Biochemist: The target is a SAV-6107-like HEPN domain-containing protein from Segniliparus, possibly just one domain of it, and the binder is a 93-residue minibinder.

Target sequence: MKITRTFKHGAMTFVRGSKPGLCGELLRRADARLFAAMEPGDPLERFLRAYQAALGGAGALLVSVEQPGGRRADRNAWARLAKVPGFELWAQHFHRTSKMRALAQAGTADVPDEEQLHGFVRQVGEFLCDVEDFLRAGAGCGAVQSERERKTA

Starting binder: MSSMARRLAGIIRLYIEAVRRGASEEVIGSRARYIRSSVEFMVEKKLPGWSEEEKEAFAEALFEELMELLAAGRLSPEEITEIIMDRLDEAAR

Predicted structure:
Amino acid sequence: MKITRTFKHGAMTFVRGSKPGLCGELLRRADARLFAAMEPGDPLERFLRAYQAALGGAGALLVSVEQPGGRRADRNAWARLAKVPGFELWAQHFHRTSKMRALAQAGTADVPDEEQLHGFVRQVGEFLCDVEDFLRAGAGCGAVQSERERKTA
Amino acid sequence: MSSMARRLAGIIRLYIEAVRRGASEEVIGSRARYIRSSVEFMVEKKLPGWSEEEKEAFAEALFEELMELLAAGRLSPEEITEIIMDRLDEAAR
């Protein structure tokens, strides 16, 4: 039985304090940057585009789970992402990647080769999928964030 | 549509646009490689119980079918993606 596959609009239902329009816009920008990283060009520039796509995905997730106007003192997106259940390893990965990018831009480390770039772009795409899966589940996971103490309304 | 499907459709659209504008074989080949990587990811995600050999063979077959559908030029990126997803869903039963 394989018929039940229906394409539905992703229902972007968010936890309190989320901004559906902003979150969706950030995700669309992240996709655009990811696709731009697939264009031929300077390896470091392509790496930067993919990295910024990952930052955009993190931003979309954090906007949806963090309180409006309650910007955290921690400006490091990866440190903030690490606090979200299921995203700790992604946060570590991208934090390490950002350090390697900075060293390469400063000329003190090797520029990624095509295999490394392809793998990184693939990983960013996978990350964006996990972000979107989390946000979709967030309609049911809003209670999880406020969480262990909250009641279903 | 799942995030994987939407992203595959987007890469397919980039491929079609490159072909339509007469981009170099290098650019078109690069797009095909990203399509293949996306198919491989979907197989890993949808068929975690399959052996690596089975997953590799299936990903190859899906990629070949996808590229044939692209060469035929009759379907939209979304339609092609739907066919690929149906193959994956059928295999996951």

Where do they meet?

Structural biologist: The binder's first two helices cover a mostly helical site, where the target's Phe35, Met38, Val121 and Cys129 lie among charged residues. All structures and binding effects here come from computation rather than measurement.

Biochemist: Take Y34M, in the binder's second helix.

Structural biologist: Tyr34 rests against the target's Met38, His118 and Val121. The substitution is predicted to destabilize the complex greatly. No reliable binding pose emerges, perhaps because a flexible chain cannot replace the broad ring.

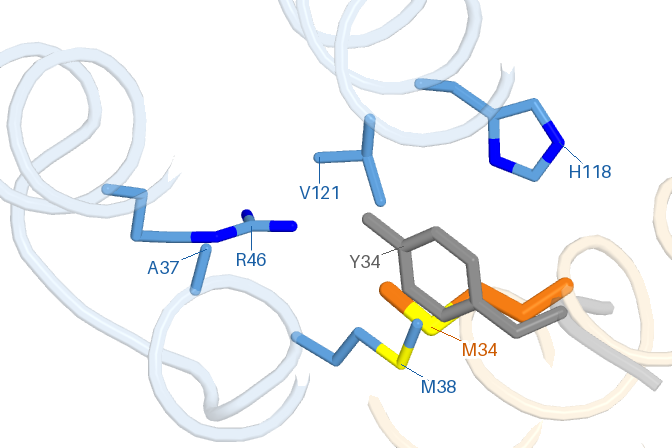
Y34M near target Met38, His118 and Val121, with the old side chain gray, the new one orange and target residues blue. In every panel, a dashed line is a polar contact in that particular model; the text goes by what most predictions agree on, which may be fewer bonds.

Biochemist: And R31L, in the same helix?

Structural biologist: Arg31 lies against the target's Met38, hydrogen-bonds to its backbone and forms a salt bridge with Glu39. This mutant is predicted to stabilize the complex greatly, and it becomes the parent sequence. Leu31 only grazes Met38, so contacts don't explain the gain; leucine may suit the binder's own packing.

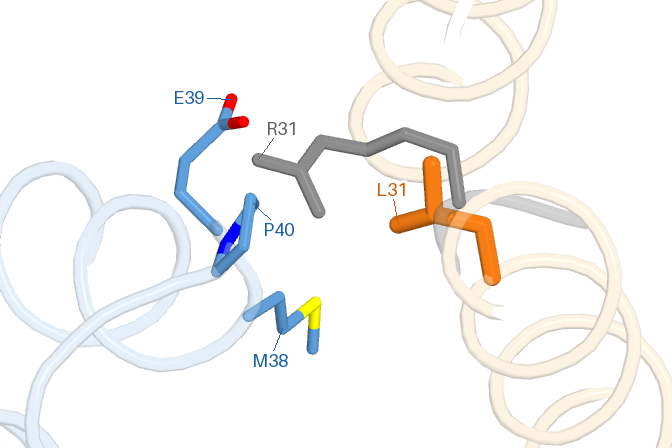
R31L beside target Met38, Glu39 and Pro40.

Biochemist: What about R6H with E44D?

Structural biologist: Arg6, in the first helix, pairs with the target's Asp31 and Glu132; Glu44, in the second, has no lasting target contact. Together they are predicted to destabilize the complex. His6 trades those salt bridges for contact with target Arg28, while Asp44 stays unengaged. Lost charge pairing or aspartate's poor helix propensity could be responsible.

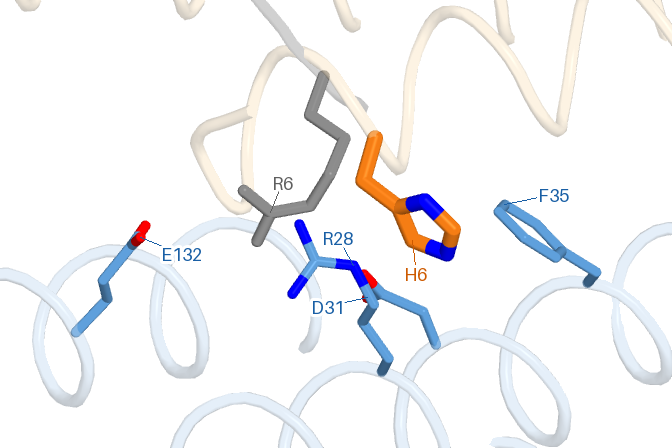
R6H near target Arg28, Asp31 and Glu132.

Biochemist: How does Y34M fare alongside Leu31?

Structural biologist: Tyr34 still meets the target's Met38, His118 and Val121. Again the prediction is strong destabilization, with no dependable pose. Leu31 apparently cannot compensate for the ring.

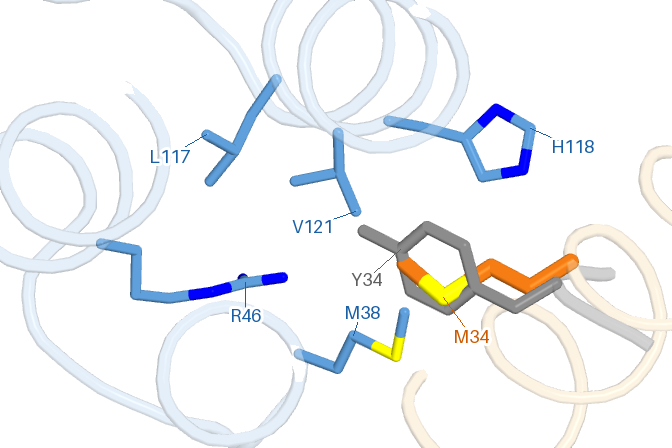
Y34M with target Met38, His118 and Val121.

Biochemist: G10L, in the first helix?

Structural biologist: Gly10 just brushes the target's Phe35. Leucine is predicted to destabilize the complex. It packs against Phe35, but the binder's Leu14 loses target Met38, suggesting that the bulk disturbs the neighboring fit.

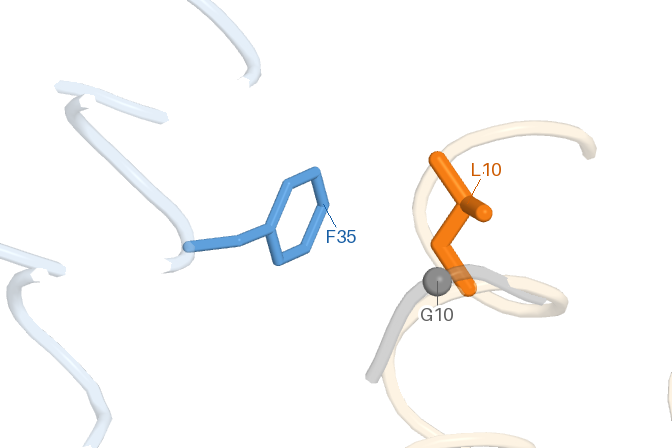
G10L next to target Phe35.

Biochemist: What does S30R do?

Structural biologist: Ser30, in the second helix, skims the target's Glu114 and His118. Predicted stability is essentially unchanged, so the parent sequence stays. Arg30 forms a salt bridge with Glu114 but presses against the target's like-charged Arg46. The binder's Ser37 gains a hydrogen bond to His118, while its Arg21 loses target Glu39. These effects may cancel.

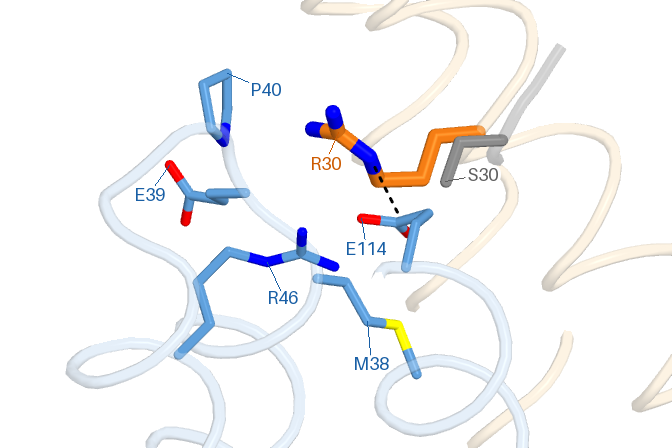
S30R near target Arg46 and Glu114.

Biochemist: And L14M?

Structural biologist: Leu14, in the first helix, contacts the target's Phe35 and Met38. The change is predicted to be about neutral and is not kept. Met14 holds both and reaches target Glu39, so either hydrophobic chain seems adequate.

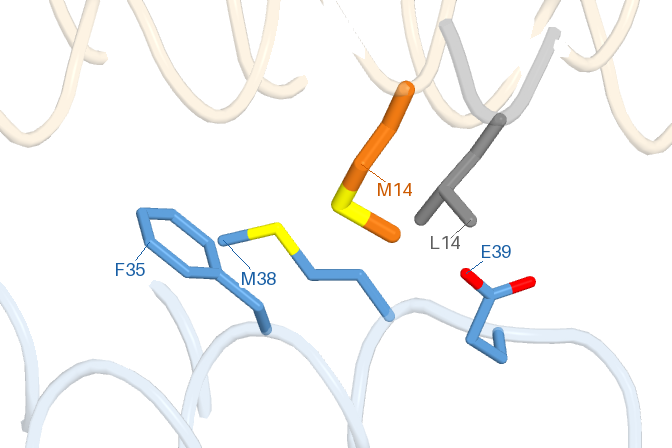
L14M against target Phe35, Met38 and Glu39.

Biochemist: Suppose V27Q accompanies S30R.

Structural biologist: Val27, in the second helix, sits on Pro40 in a target loop, and Ser30 lightly touches Glu114 and His118. The pair is predicted to stabilize the complex, and both join the parent sequence. Gln27 retains Pro40 and hydrogen-bonds to the backbone of target Met38; Arg30 again meets Glu114 and Arg46. Since S30R alone is neutral, glutamine's bond plausibly helps, though it may need Arg30.

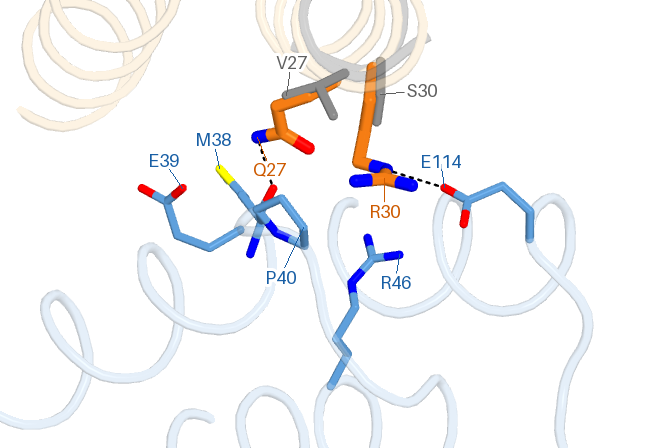
V27Q and S30R near target Met38, Pro40, Arg46 and Glu114.

Biochemist: F41Q with E44M?

Structural biologist: Phe41, in the second helix, covers the target's Glu126 and Cys129; Glu44 has no steady partner there. This mutant is predicted to destabilize the complex. Gln41 keeps Glu126, loses Cys129 and hydrogen-bonds to the backbone of target Arg122, while Met44 remains free. Lost hydrophobic cover could matter, but neither substitution is isolated.

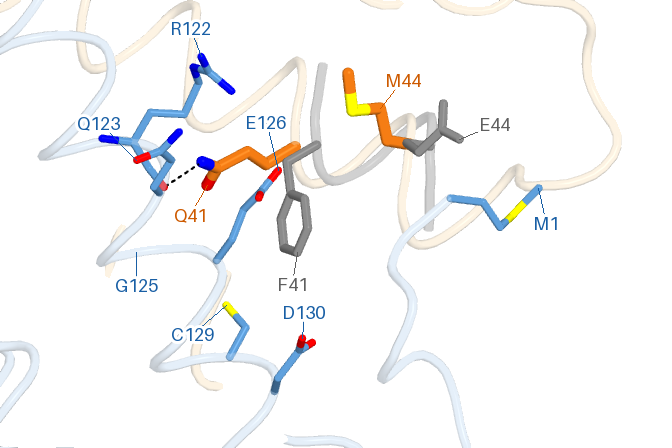
F41Q and E44M with target Arg122, Glu126 and Cys129.

Biochemist: What of Y34M in this parent sequence?

Structural biologist: Tyr34 now hydrogen-bonds to the target's Arg46, besides touching Met38, His118 and Val121. A large destabilization is predicted. Met34 keeps the packing partners but loses the hydrogen bond; presumably it fills the space less well than a ring.

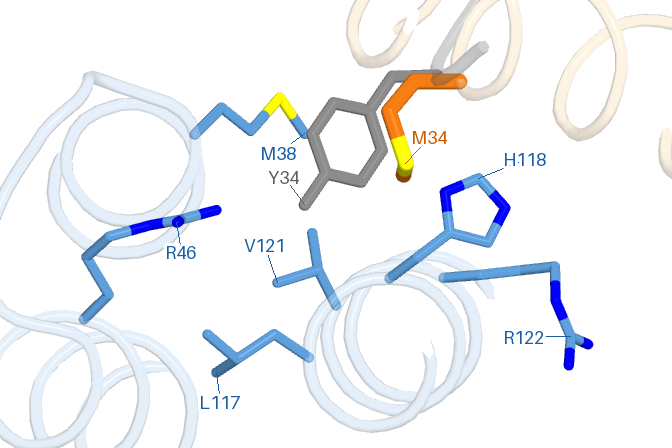
Y34M among target Met38, Arg46, His118 and Val121.

Biochemist: And S38W?

Structural biologist: Ser38, in the binder's second helix, makes no persistent target contact. Tryptophan is predicted to stabilize the complex and enters the parent sequence. It lies over the target's Gly125, Glu126 and Cys129, while the binder's Met4 and Phe41 give up packing on Cys129. Gly125, lacking a side chain, probably leaves room for the large ring.

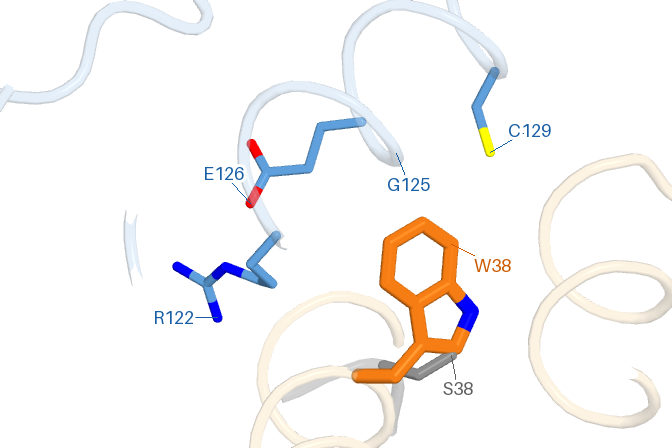
S38W by target Gly125, Glu126 and Cys129.

Biochemist: How about Y34R?

Structural biologist: Tyr34 retains the target's Met38, His118, Val121 and Arg46. Arginine is predicted to destabilize the complex severely, leaving no trustworthy pose. It would likely put positive charge in a partly hydrophobic site near Arg46.

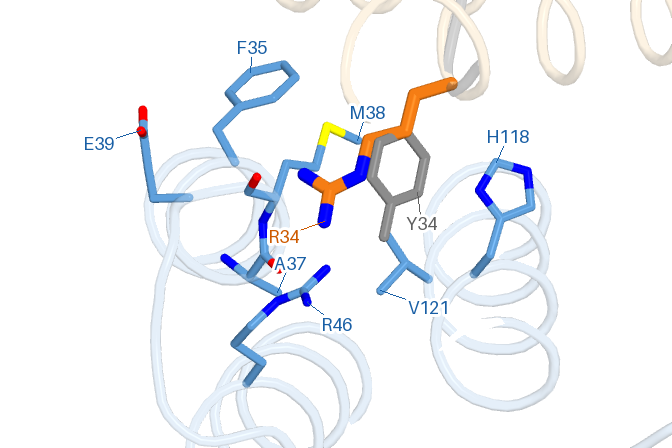
Y34R laid onto the parent sequence's pose, near target Met38, Arg46, His118 and Val121.

Biochemist: L31R together with Y34W?

Structural biologist: Leu31 grazes the target's Met38, and Tyr34 has the same partners. The combination is predicted to destabilize the complex. Arg31 regains target Glu39. Trp34 keeps the packing but hydrogen-bonds to Met38's backbone instead of Arg46, and the binder's Gln27 loses its bond to that backbone. Undoing the favorable R31L could account for this, so tryptophan's own effect is unclear.

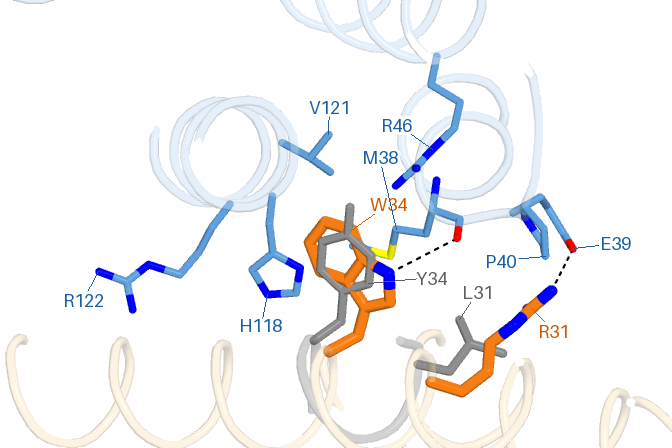
L31R and Y34W near target Met38, Glu39, His118 and Val121.

Biochemist: And Y34F?

Structural biologist: Tyr34's ring meets the target's Met38, His118 and Val121, and its hydroxyl bonds to Arg46. Little change in stability is predicted, and tyrosine stays. Phe34 preserves the packing without the hydrogen bond, implying that the ring is what counts.

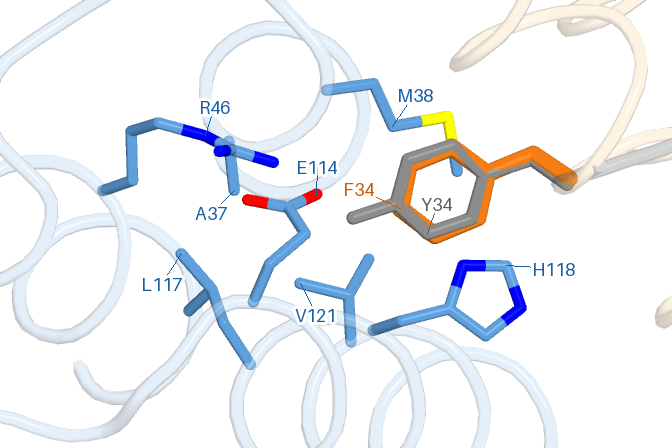
Y34F among target Met38, Arg46, His118 and Val121.

Biochemist: R6Y with F41T?

Structural biologist: Arg6 pairs with the target's Glu132 but lies near its like-charged Arg136; Phe41 touches Glu126. The mutant is predicted to be about as stable as the parent sequence, which stands. Tyr6 rests on target Asp31 and Thr41 keeps Glu126. With Trp38 covering Cys129, Phe41 may be dispensable, though the substitutions could offset each other.

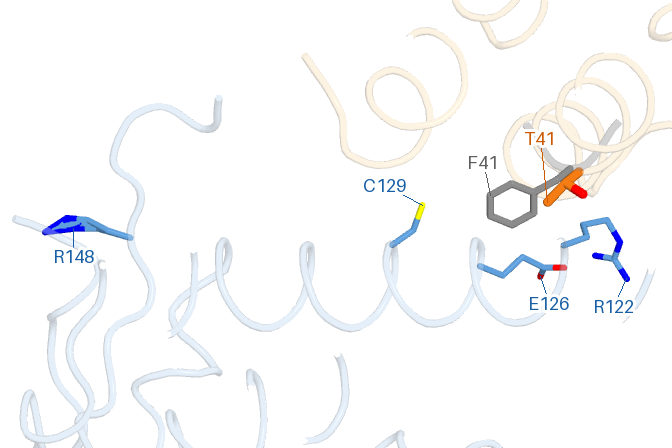
F41T near target Arg122, Glu126 and Cys129.

Biochemist: M4R with Y34F?

Structural biologist: Met4, in the first helix, hardly reaches the target's Cys129, and Tyr34 sits as before. Predicted stability barely moves, so neither is kept. Phe34 again packs without bonding to Arg46. Arg4 contacts Cys129 and pairs with target Asp133, but the binder's Lys45 loses target Asp130, perhaps an even trade.

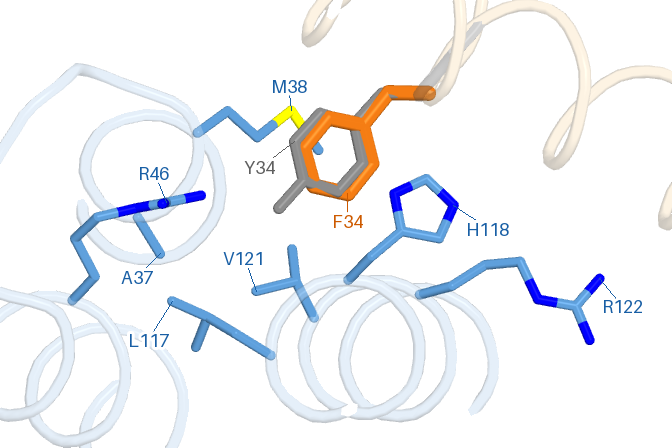
Y34F beside target Met38, His118 and Val121.

Biochemist: Which design comes out best?

Structural biologist: The one carrying V27Q, S30R, R31L and S38W, predicted to form a far more stable complex than the starting binder.

Final binder: MSSMARRLAGIIRLYIEAVRRGASEEQIGRLARYIRSWVEFMVEKKLPGWSEEEKEAFAEALFEELMELLAAGRLSPEEITEIIMDRLDEAAR

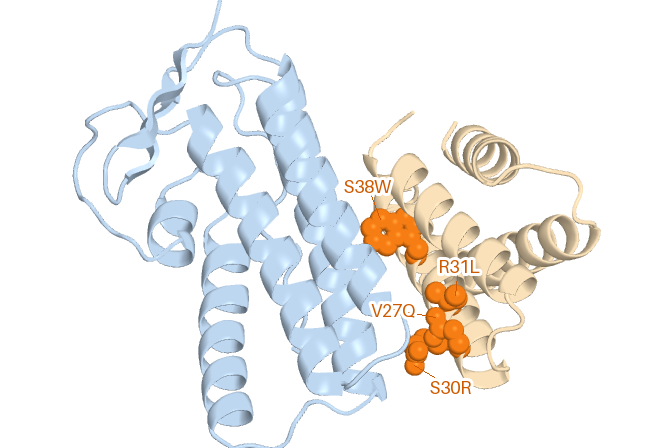
The final complex, with the target pale blue, the binder pale orange and side chains that differ from the start as orange spheres.

Biochemist: So what does this target want from a binder?

Structural biologist: The predictions favor an aromatic ring, tyrosine or phenylalanine, at binder position 34 against the target's Met38, His118 and Val121, and tryptophan at 38 over Gly125 and Cys129. They favor leucine over arginine at 31, glutamine at 27 paired with arginine at 30, and leucine or methionine at 14. Around that core, the binder's Arg7, Arg33 and Lys45 meet target acids, though their importance is untested. Avoid methionine or arginine at 34 and leucine's bulk at 10, and don't assume that an extra salt bridge improves predicted binding.